The target was a dinitrogenase iron-molybdenum cofactor biosynthesis domain-containing protein from Methanocella. Its binding site spanned helices and loops, mixing charged side chains with glycines and hydrophobic residues.

Target sequence: MKICVPMKSTMVHNHFGKASEFMLLMVEESKVVSRETIKNPGREKGAVLELMPAHGVTHVISGGMGERVKGIMRERNIVVVTGALGSIDNAVERFLKGELKPVEAPCCGENLCGKK

The starting design, a 67-residue minibinder: HFNFRTAAALSYVLINFIDELDYDDGTPRAYEFADRFDPVHEKLMDGQFDEAAREFQALYDEYEAAQ

The two are predicted to dock like this:
Amino acid sequence: MKICVPMKSTMVHNHFGKASEFMLLMVEESKVVSRETIKNPGREKGAVLELMPAHGVTHVISGGMGERVKGIMRERNIVVVTGALGSIDNAVERFLKGELKPVEAPCCGENLCGKK
Amino acid sequence: HFNFRTAAALSYVLINFIDELDYDDGTPRAYEFADRFDPVHEKLMDGQFDEAAREFQALYDEYEAAQ
Repeated sequence: MKICVPMKSTMVHNHFGKASEFMLLMVEESKVVSRETIKNPGREKGAVLELMPAHGVTHVISGGMGERVKGIMRERNIVVVTGALGSIDNAVERFLKGELKPVEAPCCGENLCGKK
Repeated sequence: HFNFRTAAALSYVLINFIDELDYDDGTPRAYEFADRFDPVHEKLMDGQFDEAAREFQALYDEYEAAQ
């Protein structure tokens, strides 16, 4: 499993495609075994989106991501988790424990706003 | 004035609009406006809700008028 996290310093970035850098976390047996930082190549011709399969990314954890980009990730079999806040390490730890769920629908785009 | 739900709703709208400009439209003009909307989203996420809302409206009006 390789997790990509858009970075705002040590924190999860609130908007996937606008982060200047991404942290790639290699996970084996539910443990982070390595980390690397890669630069965002930009949006032109979908370069940032092509970066994900080129690096073998299987999962993205972000604060936010638009529905267009989520659709592209789905086509590439990349699992997306949004609504992640706080430090990258904490967000990844919570994900690996099953405490973060893929967002099926944005709260404000559904009639089910009222859970939190 | 703004609460977490209102800020989250605006953030969702703004993220979707920026991503459509970057990944659906993709023209030089769309890229220019996506780059101009991004700091508005940052202000929103930093808790500057009223300023972000005003700047979003002004920038959106400019985007629509320049069609």

Every structure and binding outcome here was predicted by computer, and none was measured.

The binder faced the target with two helices. The first lay against target H15, R43, V48, L49 and the stretch from G64 to V69, while the second reached target N14, K18, R43 and E44. In each round, a script made substitutions in the best binder so far, called the reference.

Round 1 tried D22→Y in the first helix, where the aspartate formed salt bridges with target K18 and R43. The prediction was a worse binder. Tyrosine still rested against R43, but the bridges disappeared, and binder Y31 lost its hold on that arginine. A neutral ring was probably a poor replacement for a negative charge.

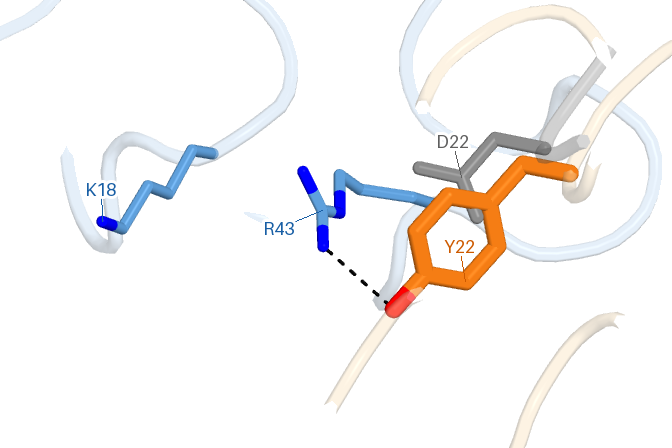
D22→Y beside target K18 and R43, with the old side chain gray, the new one orange and target residues blue. Here and below, any dashes link polar atoms that lie close in one sampled model; the discussion ignores those that don't recur across predictions.

Round 2 made I15→V, at a first-helix position nestled against target H15, G64 and M65. With it, the binder ranked above the reference in predicted binding, and V15 was carried forward. Valine kept H15 and M65 but gained no new partner. The smaller side chain may have fitted this loop more comfortably, though the contacts did not explain the gain.

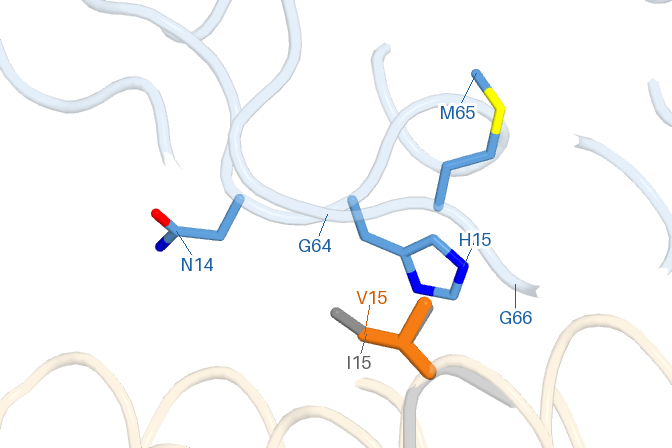
I15→V among target N14, H15, G64, M65 and G66.

Round 3 combined A7→P + A8→G + D38→R. The two first-helix alanines had no lasting target contact, while D38, in the second helix, leaned on target K18. Against the reference, modelled binding was far weaker. R38 still met K18, but the binder shifted, pulling its Y23 off target R43 and L49. Either a destabilized helix or charge repulsion could have contributed.

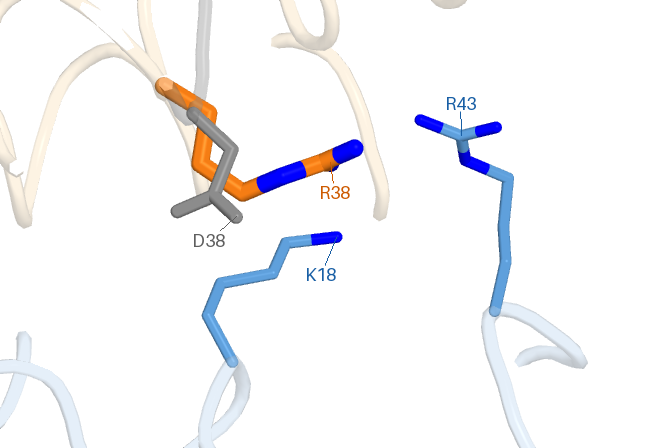
D38→R near target K18 and R43.

Round 4 tested D38→R alone, again replacing the aspartate beside target K18. This produced much looser predicted binding than the reference, and the binder could not be placed reliably. The substitution was therefore harmful by itself, probably because it brought a positive charge to an already positive patch.

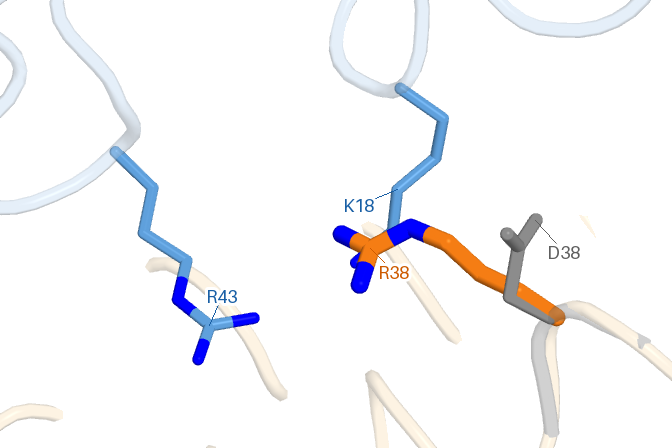
D38→R laid onto the earlier design's pose, with target K18 and R43.

Round 5 isolated A8→G, at an alanine with no regular partner on the target. Compared with the reference, this binder showed essentially no change in expected affinity, and it was not adopted. Glycine also stayed clear of the target, and the helix seemed to tolerate it.

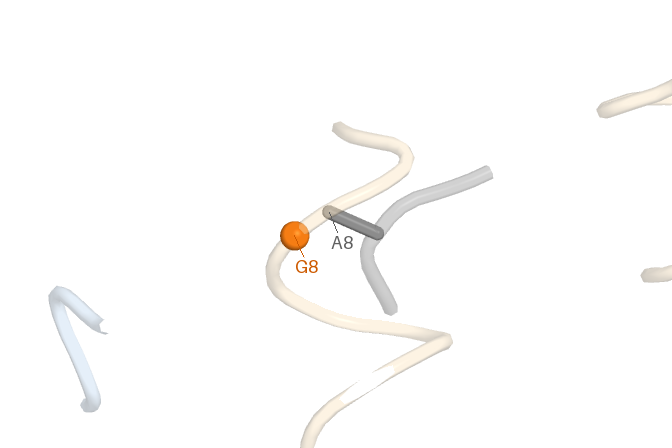
A8→G, with no target residue close enough to be drawn.

Round 6 introduced D35→R in the second helix, where the aspartate bridged target K18 and R43. Computed affinity declined sharply. The new arginine sat close to R43, and the binder moved, drawing its Y23 away from target R43 and V48. Attraction had apparently become repulsion, which a new salt bridge from binder E20 to target R68 did not offset.

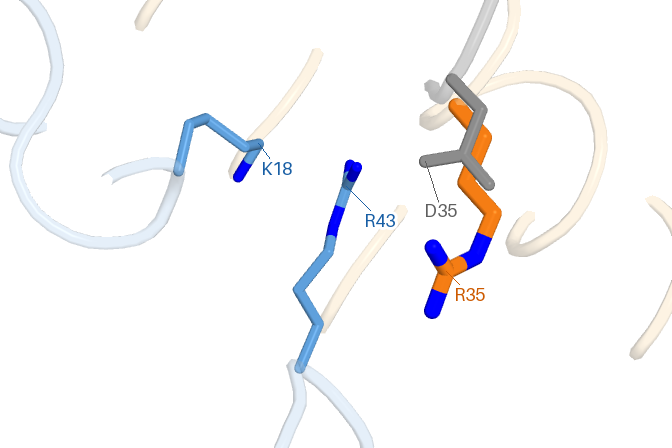
D35→R beside target K18 and R43.

Round 7 applied D22→P to the other aspartate bridging target K18 and R43. It gave a far worse binder in the prediction, with no dependable placement on the target. Proline carries no charge and lacks the backbone hydrogen that a helix relies on, so it may have damaged both pairing and shape.

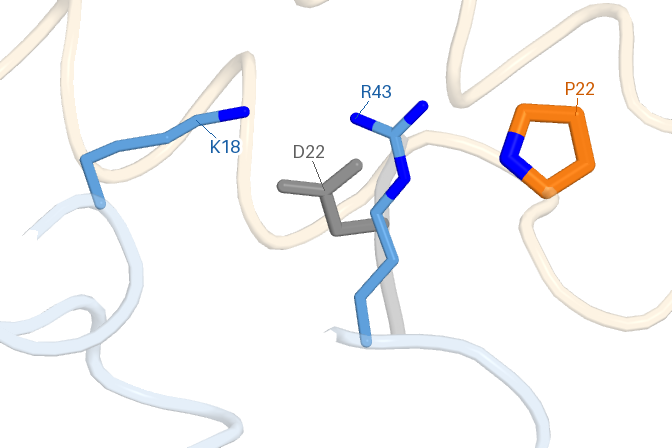
D22→P laid onto the earlier design's pose, with target K18 and R43.

Round 8 brought D22→K + D38→E + M45→F. Beforehand, D22 paired with target K18 and R43, D38 touched K18, and second-helix M45 touched target N14. The variant likely ranked far below the reference as a binder. In a shifted pose, K22 hydrogen-bonded to the backbone of target G17, E38 bonded to target H15, and F45 kept N14. Losing the bridges at position 22 was a plausible cause, though not an isolated one.

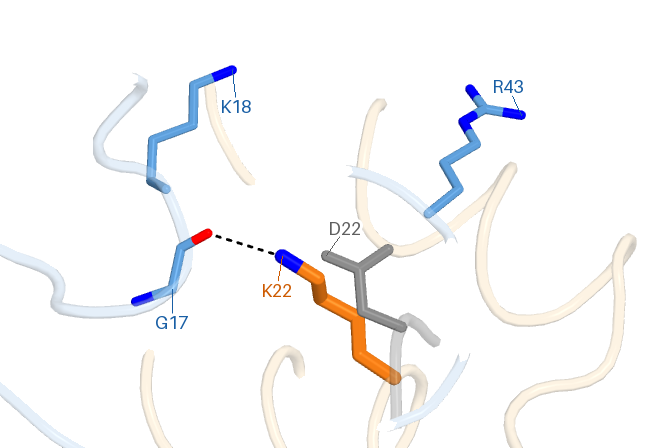
D22→K with target G17, K18 and R43.

Round 9 tried F4→A + N16→D + A34→M. Loop residue F4 had no stable contact, first-helix N16 hydrogen-bonded to the backbone of target E67, and second-helix A34 grazed target K18 and R43. Predicted binding was much weaker than the reference's, and no trustworthy arrangement emerged. An acid beside E67 or extra bulk at position 34 might have been responsible.

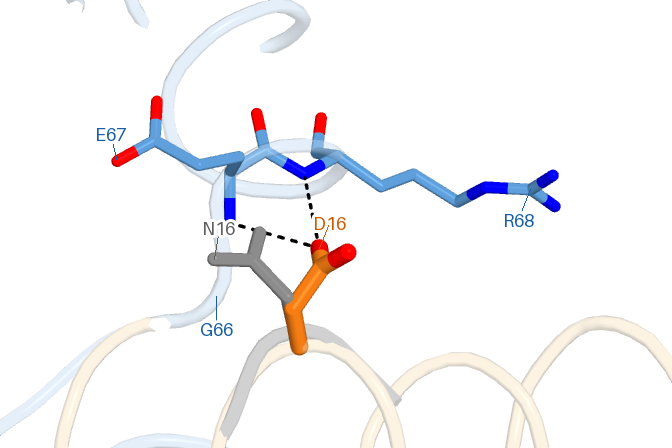
N16→D near target G66, E67 and R68.

Round 10 made R5→K + D22→E + Y31→D. Loop residue R5 had no firm partner, D22 bridged target K18 and R43, and second-helix Y31 lay against target R43 and E44. Together they produced far looser modelled binding. The pose changed, E22 bridged only K18, and D31 scarcely reached R43. This suggested that shape mattered alongside charge at this patch.

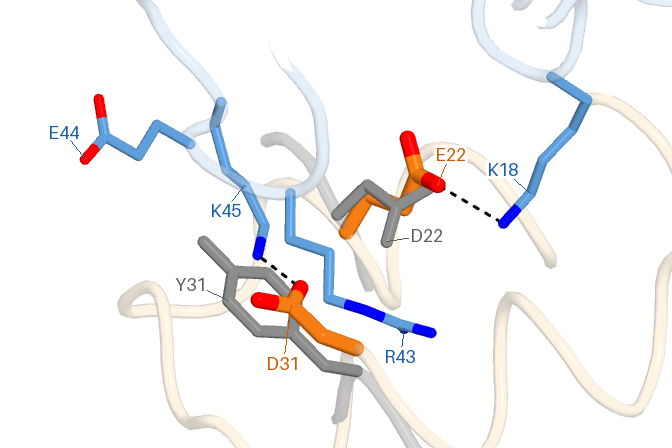
D22→E + Y31→D with target K18, R43, E44 and K45.

Round 11 combined A8→G + D24→F + G26→Q. First-helix D24 formed a salt bridge with target R68, while A8 and loop residue G26 had no consistent contacts. This binder showed a gain in predicted affinity and became the reference, with all three substitutions kept. In an adjusted pose, F24 packed against target R68, V69 and I72, Q26 hydrogen-bonded to the backbone of target R43, and binder E20 paired with R68. Since A8→G alone had been neutral, the gain probably came from the hydrophobic packing, the hydrogen bond or both.

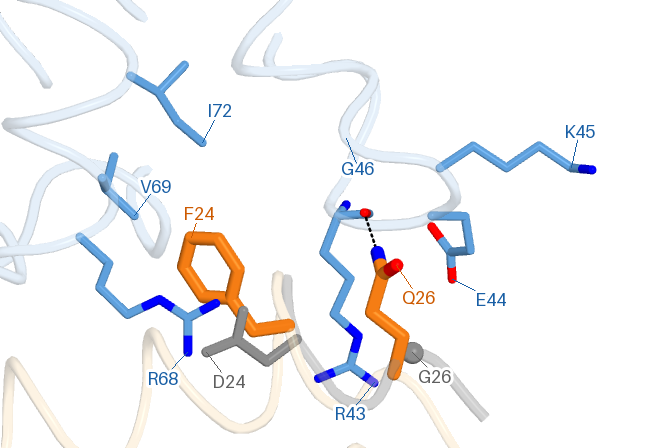
D24→F + G26→Q with target R43 to G46, R68, V69 and I72.

Round 12 placed S11→K in the first helix, where serine had no persistent target contact. Expected affinity fell steeply. Lysine hydrogen-bonded to the backbone of target G63, but binder V15 lost target G64, and binder Q26 lost its bond to target R43. Accommodating the long side chain may have disturbed the fit elsewhere.

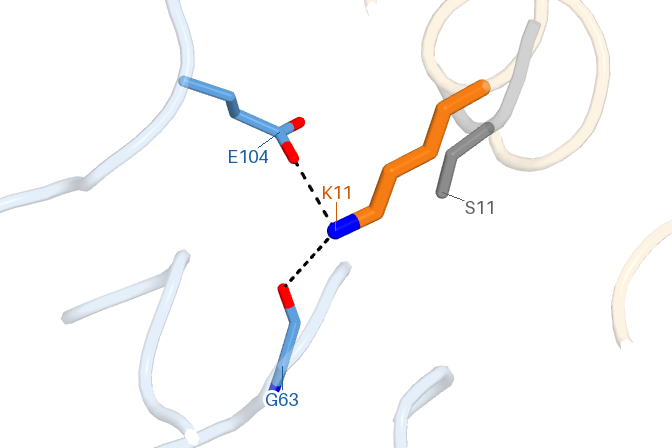
S11→K near target G63 and E104.

Round 13 tested D19→S. This first-helix aspartate hydrogen-bonded to target H15 and the backbone of G66, and also touched target V69. The computed result was a much worse binder. Serine only brushed those residues, probably because its short, neutral side chain could not span H15 and G66 as the carboxylate had.

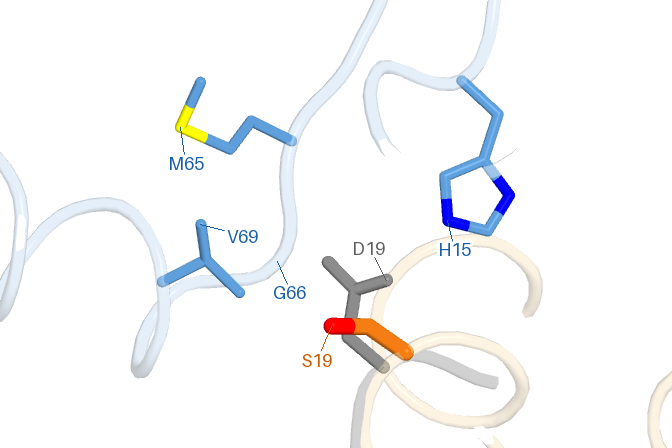
D19→S among target H15, M65, G66 and V69.

Round 14 made V15→I + Y23→R + F24→D, all in the first helix. V15 had touched target H15, G64 and M65, Y23 target R43, V48 and L49, and F24 target R68, V69 and I72. The variant likely ranked below the reference. I15 kept the same partners, but R23 sat near the like-charged R68, and D24 bonded to the backbone of target G46. Lost aromatic packing and the reversal of round 2 could both have played a part.

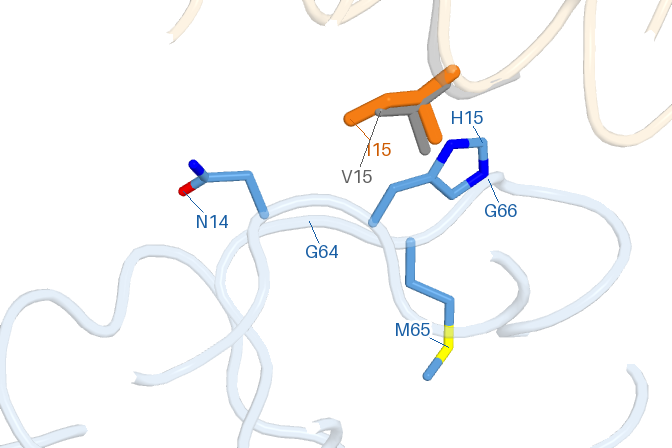
V15→I among target N14, H15, G64, M65 and G66.

Round 15 brought N3→M + A9→V + P39→V. Loop residue N3 skimmed target N111 and C113, first-helix A9 skimmed target C108, and second-helix P39 had no regular contact. Against the reference, predicted binding was stronger, and all three were carried forward. None of the new residues engaged the target consistently, so contacts did not explain the gain. Removing a proline may have steadied the second helix, but this was not tested separately.

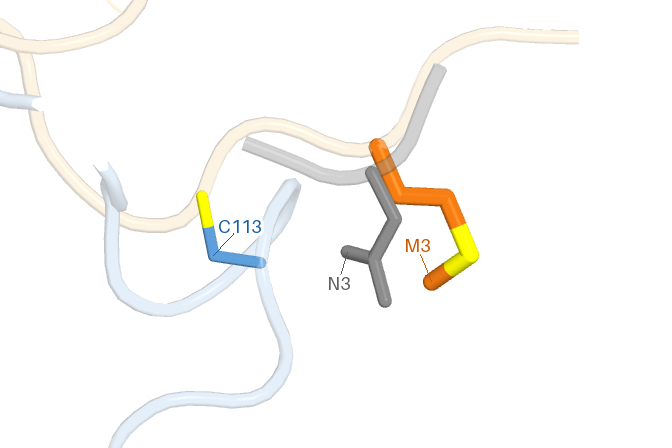
N3→M near target C113.

Round 16 tried F4→Q + F24→L + D38→L. F4 had no stable partner, F24 lay against target R68 and I72, and D38 against target K18. The set produced much looser computed binding. L24 kept only R68, L38 touched target H15 and K18, and the binder shifted, separating its Y23 from target R43. Losing the ring's reach or the acid near K18 could have accounted for it.

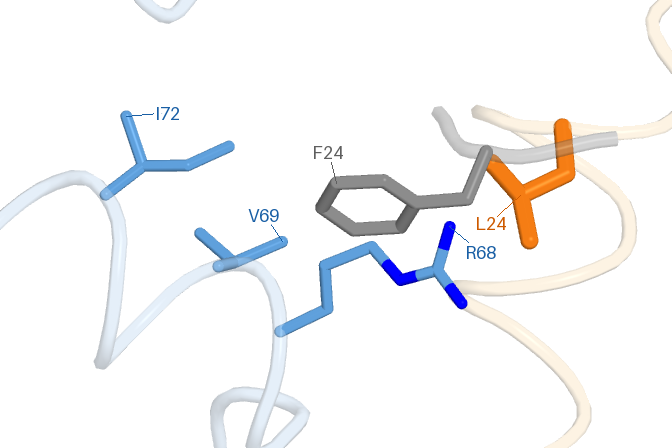
F24→L with target R68, V69 and I72.

Round 17 introduced D22→R at the aspartate paired with target K18 and R43. Compared with the reference, the binder showed a large loss of predicted affinity. The bridges were gone, R22 sat close to R43, and binder Y23 slipped off target R43 and L49. As at position 35, repulsion seemed to have replaced attraction.

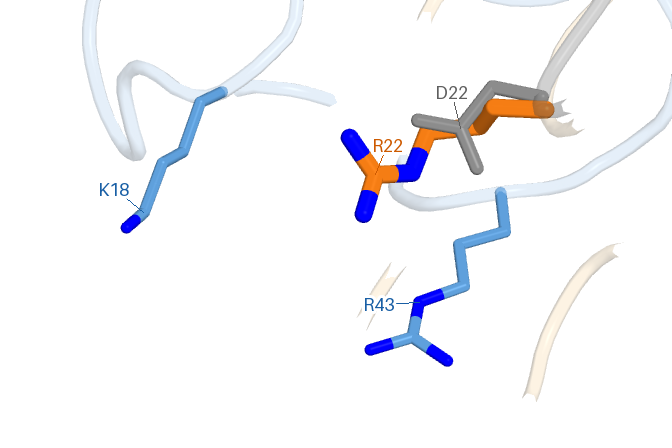
D22→R beside target K18 and R43.

Round 18 combined M3→R + R5→F + A34→V. M3 had no lasting contact, R5 grazed target E110, and A34 grazed target R43. Modelled affinity dropped heavily. Neither new loop residue found a firm partner, and V34 only brushed target K18 and R43. Yet the binder moved, its Y12 losing a hydrogen bond to target E67. Crowding at position 34 was possible, but the cause remained unclear.

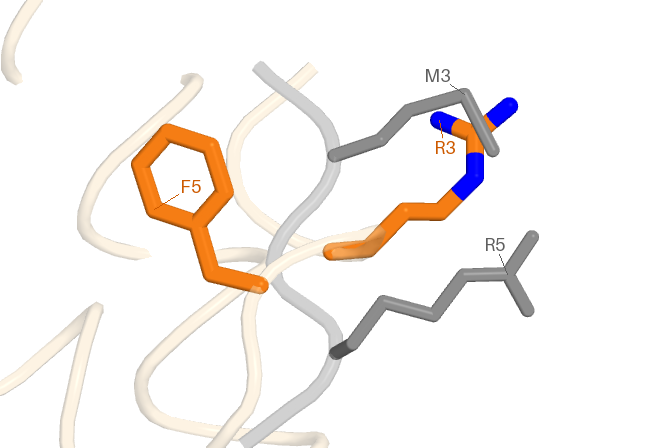
M3→R + R5→F, with the old binder laid onto the new pose and no target residue near enough to draw.

Round 19 made R5→K + F24→E + Q26→A. R5 lightly touched target E110, F24 rested on target R68 and I72, and Q26 skimmed target R43, K45 and G46. The prediction was a worse binder. The pose shifted, and E24 formed a salt bridge with R68 but missed I72, while K5 and A26 held no contacts. Charge pairing at position 24 may have been worth less than aromatic packing, though the other substitutions could have contributed.

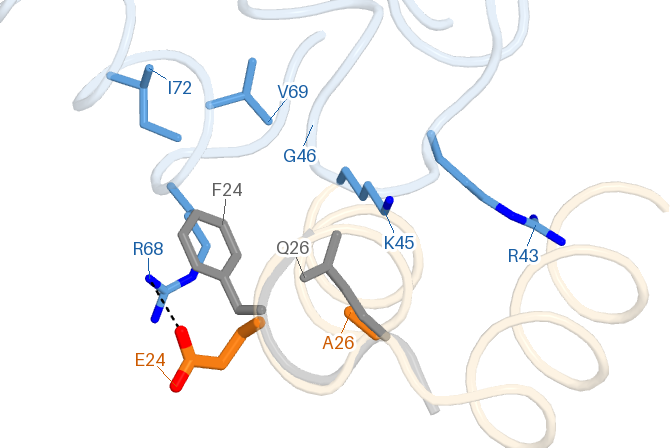
F24→E + Q26→A with target R43, K45, G46, R68, V69 and I72.

The best design was the one from round 15, carrying N3→M + A8→G + A9→V + I15→V + D24→F + G26→Q + P39→V. It was predicted to bind far better than the start, through a confidently modelled interface.

Its sequence: HFMFRTAGVLSYVLVNFIDELDYFDQTPRAYEFADRFDVVHEKLMDGQFDEAAREFQALYDEYEAAQ

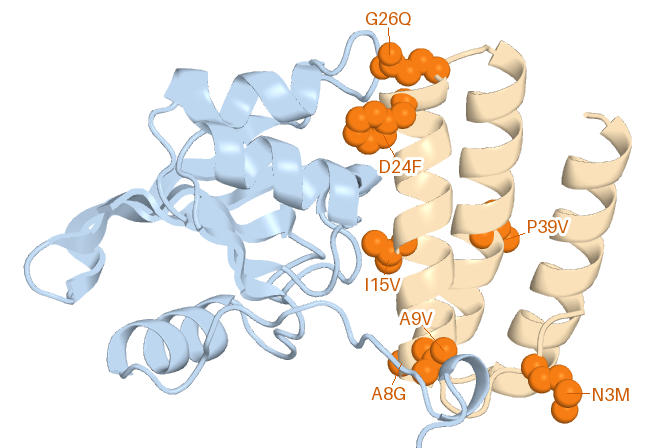
The whole final complex, with the target pale blue, the binder pale orange and side chains that differ from the start as orange spheres.

Overall, the predictions favored aspartates at binder positions 22, 35 and 38, facing the positive patch of target K18 and R43. They also favored an aspartate at 19, linking target H15 and the G66 backbone, and valine over isoleucine at 15. Aromatic residues appeared to suit position 23 against target R43, V48 and L49, position 24 against target R68 and I72, and position 31 against target R43 and E44, although that evidence came from combined substitutions. Binder Y12, N16 and E20 added polar contacts with target E67 and R68, while binder I18, H41 and M45 covered target H15 and N14.

The predictions disfavored positive charges facing target K18 and R43, proline or tyrosine at binder position 22, serine at 19 and lysine at 11. The designs they preferred kept the acidic anchors intact, with aromatic packing around them.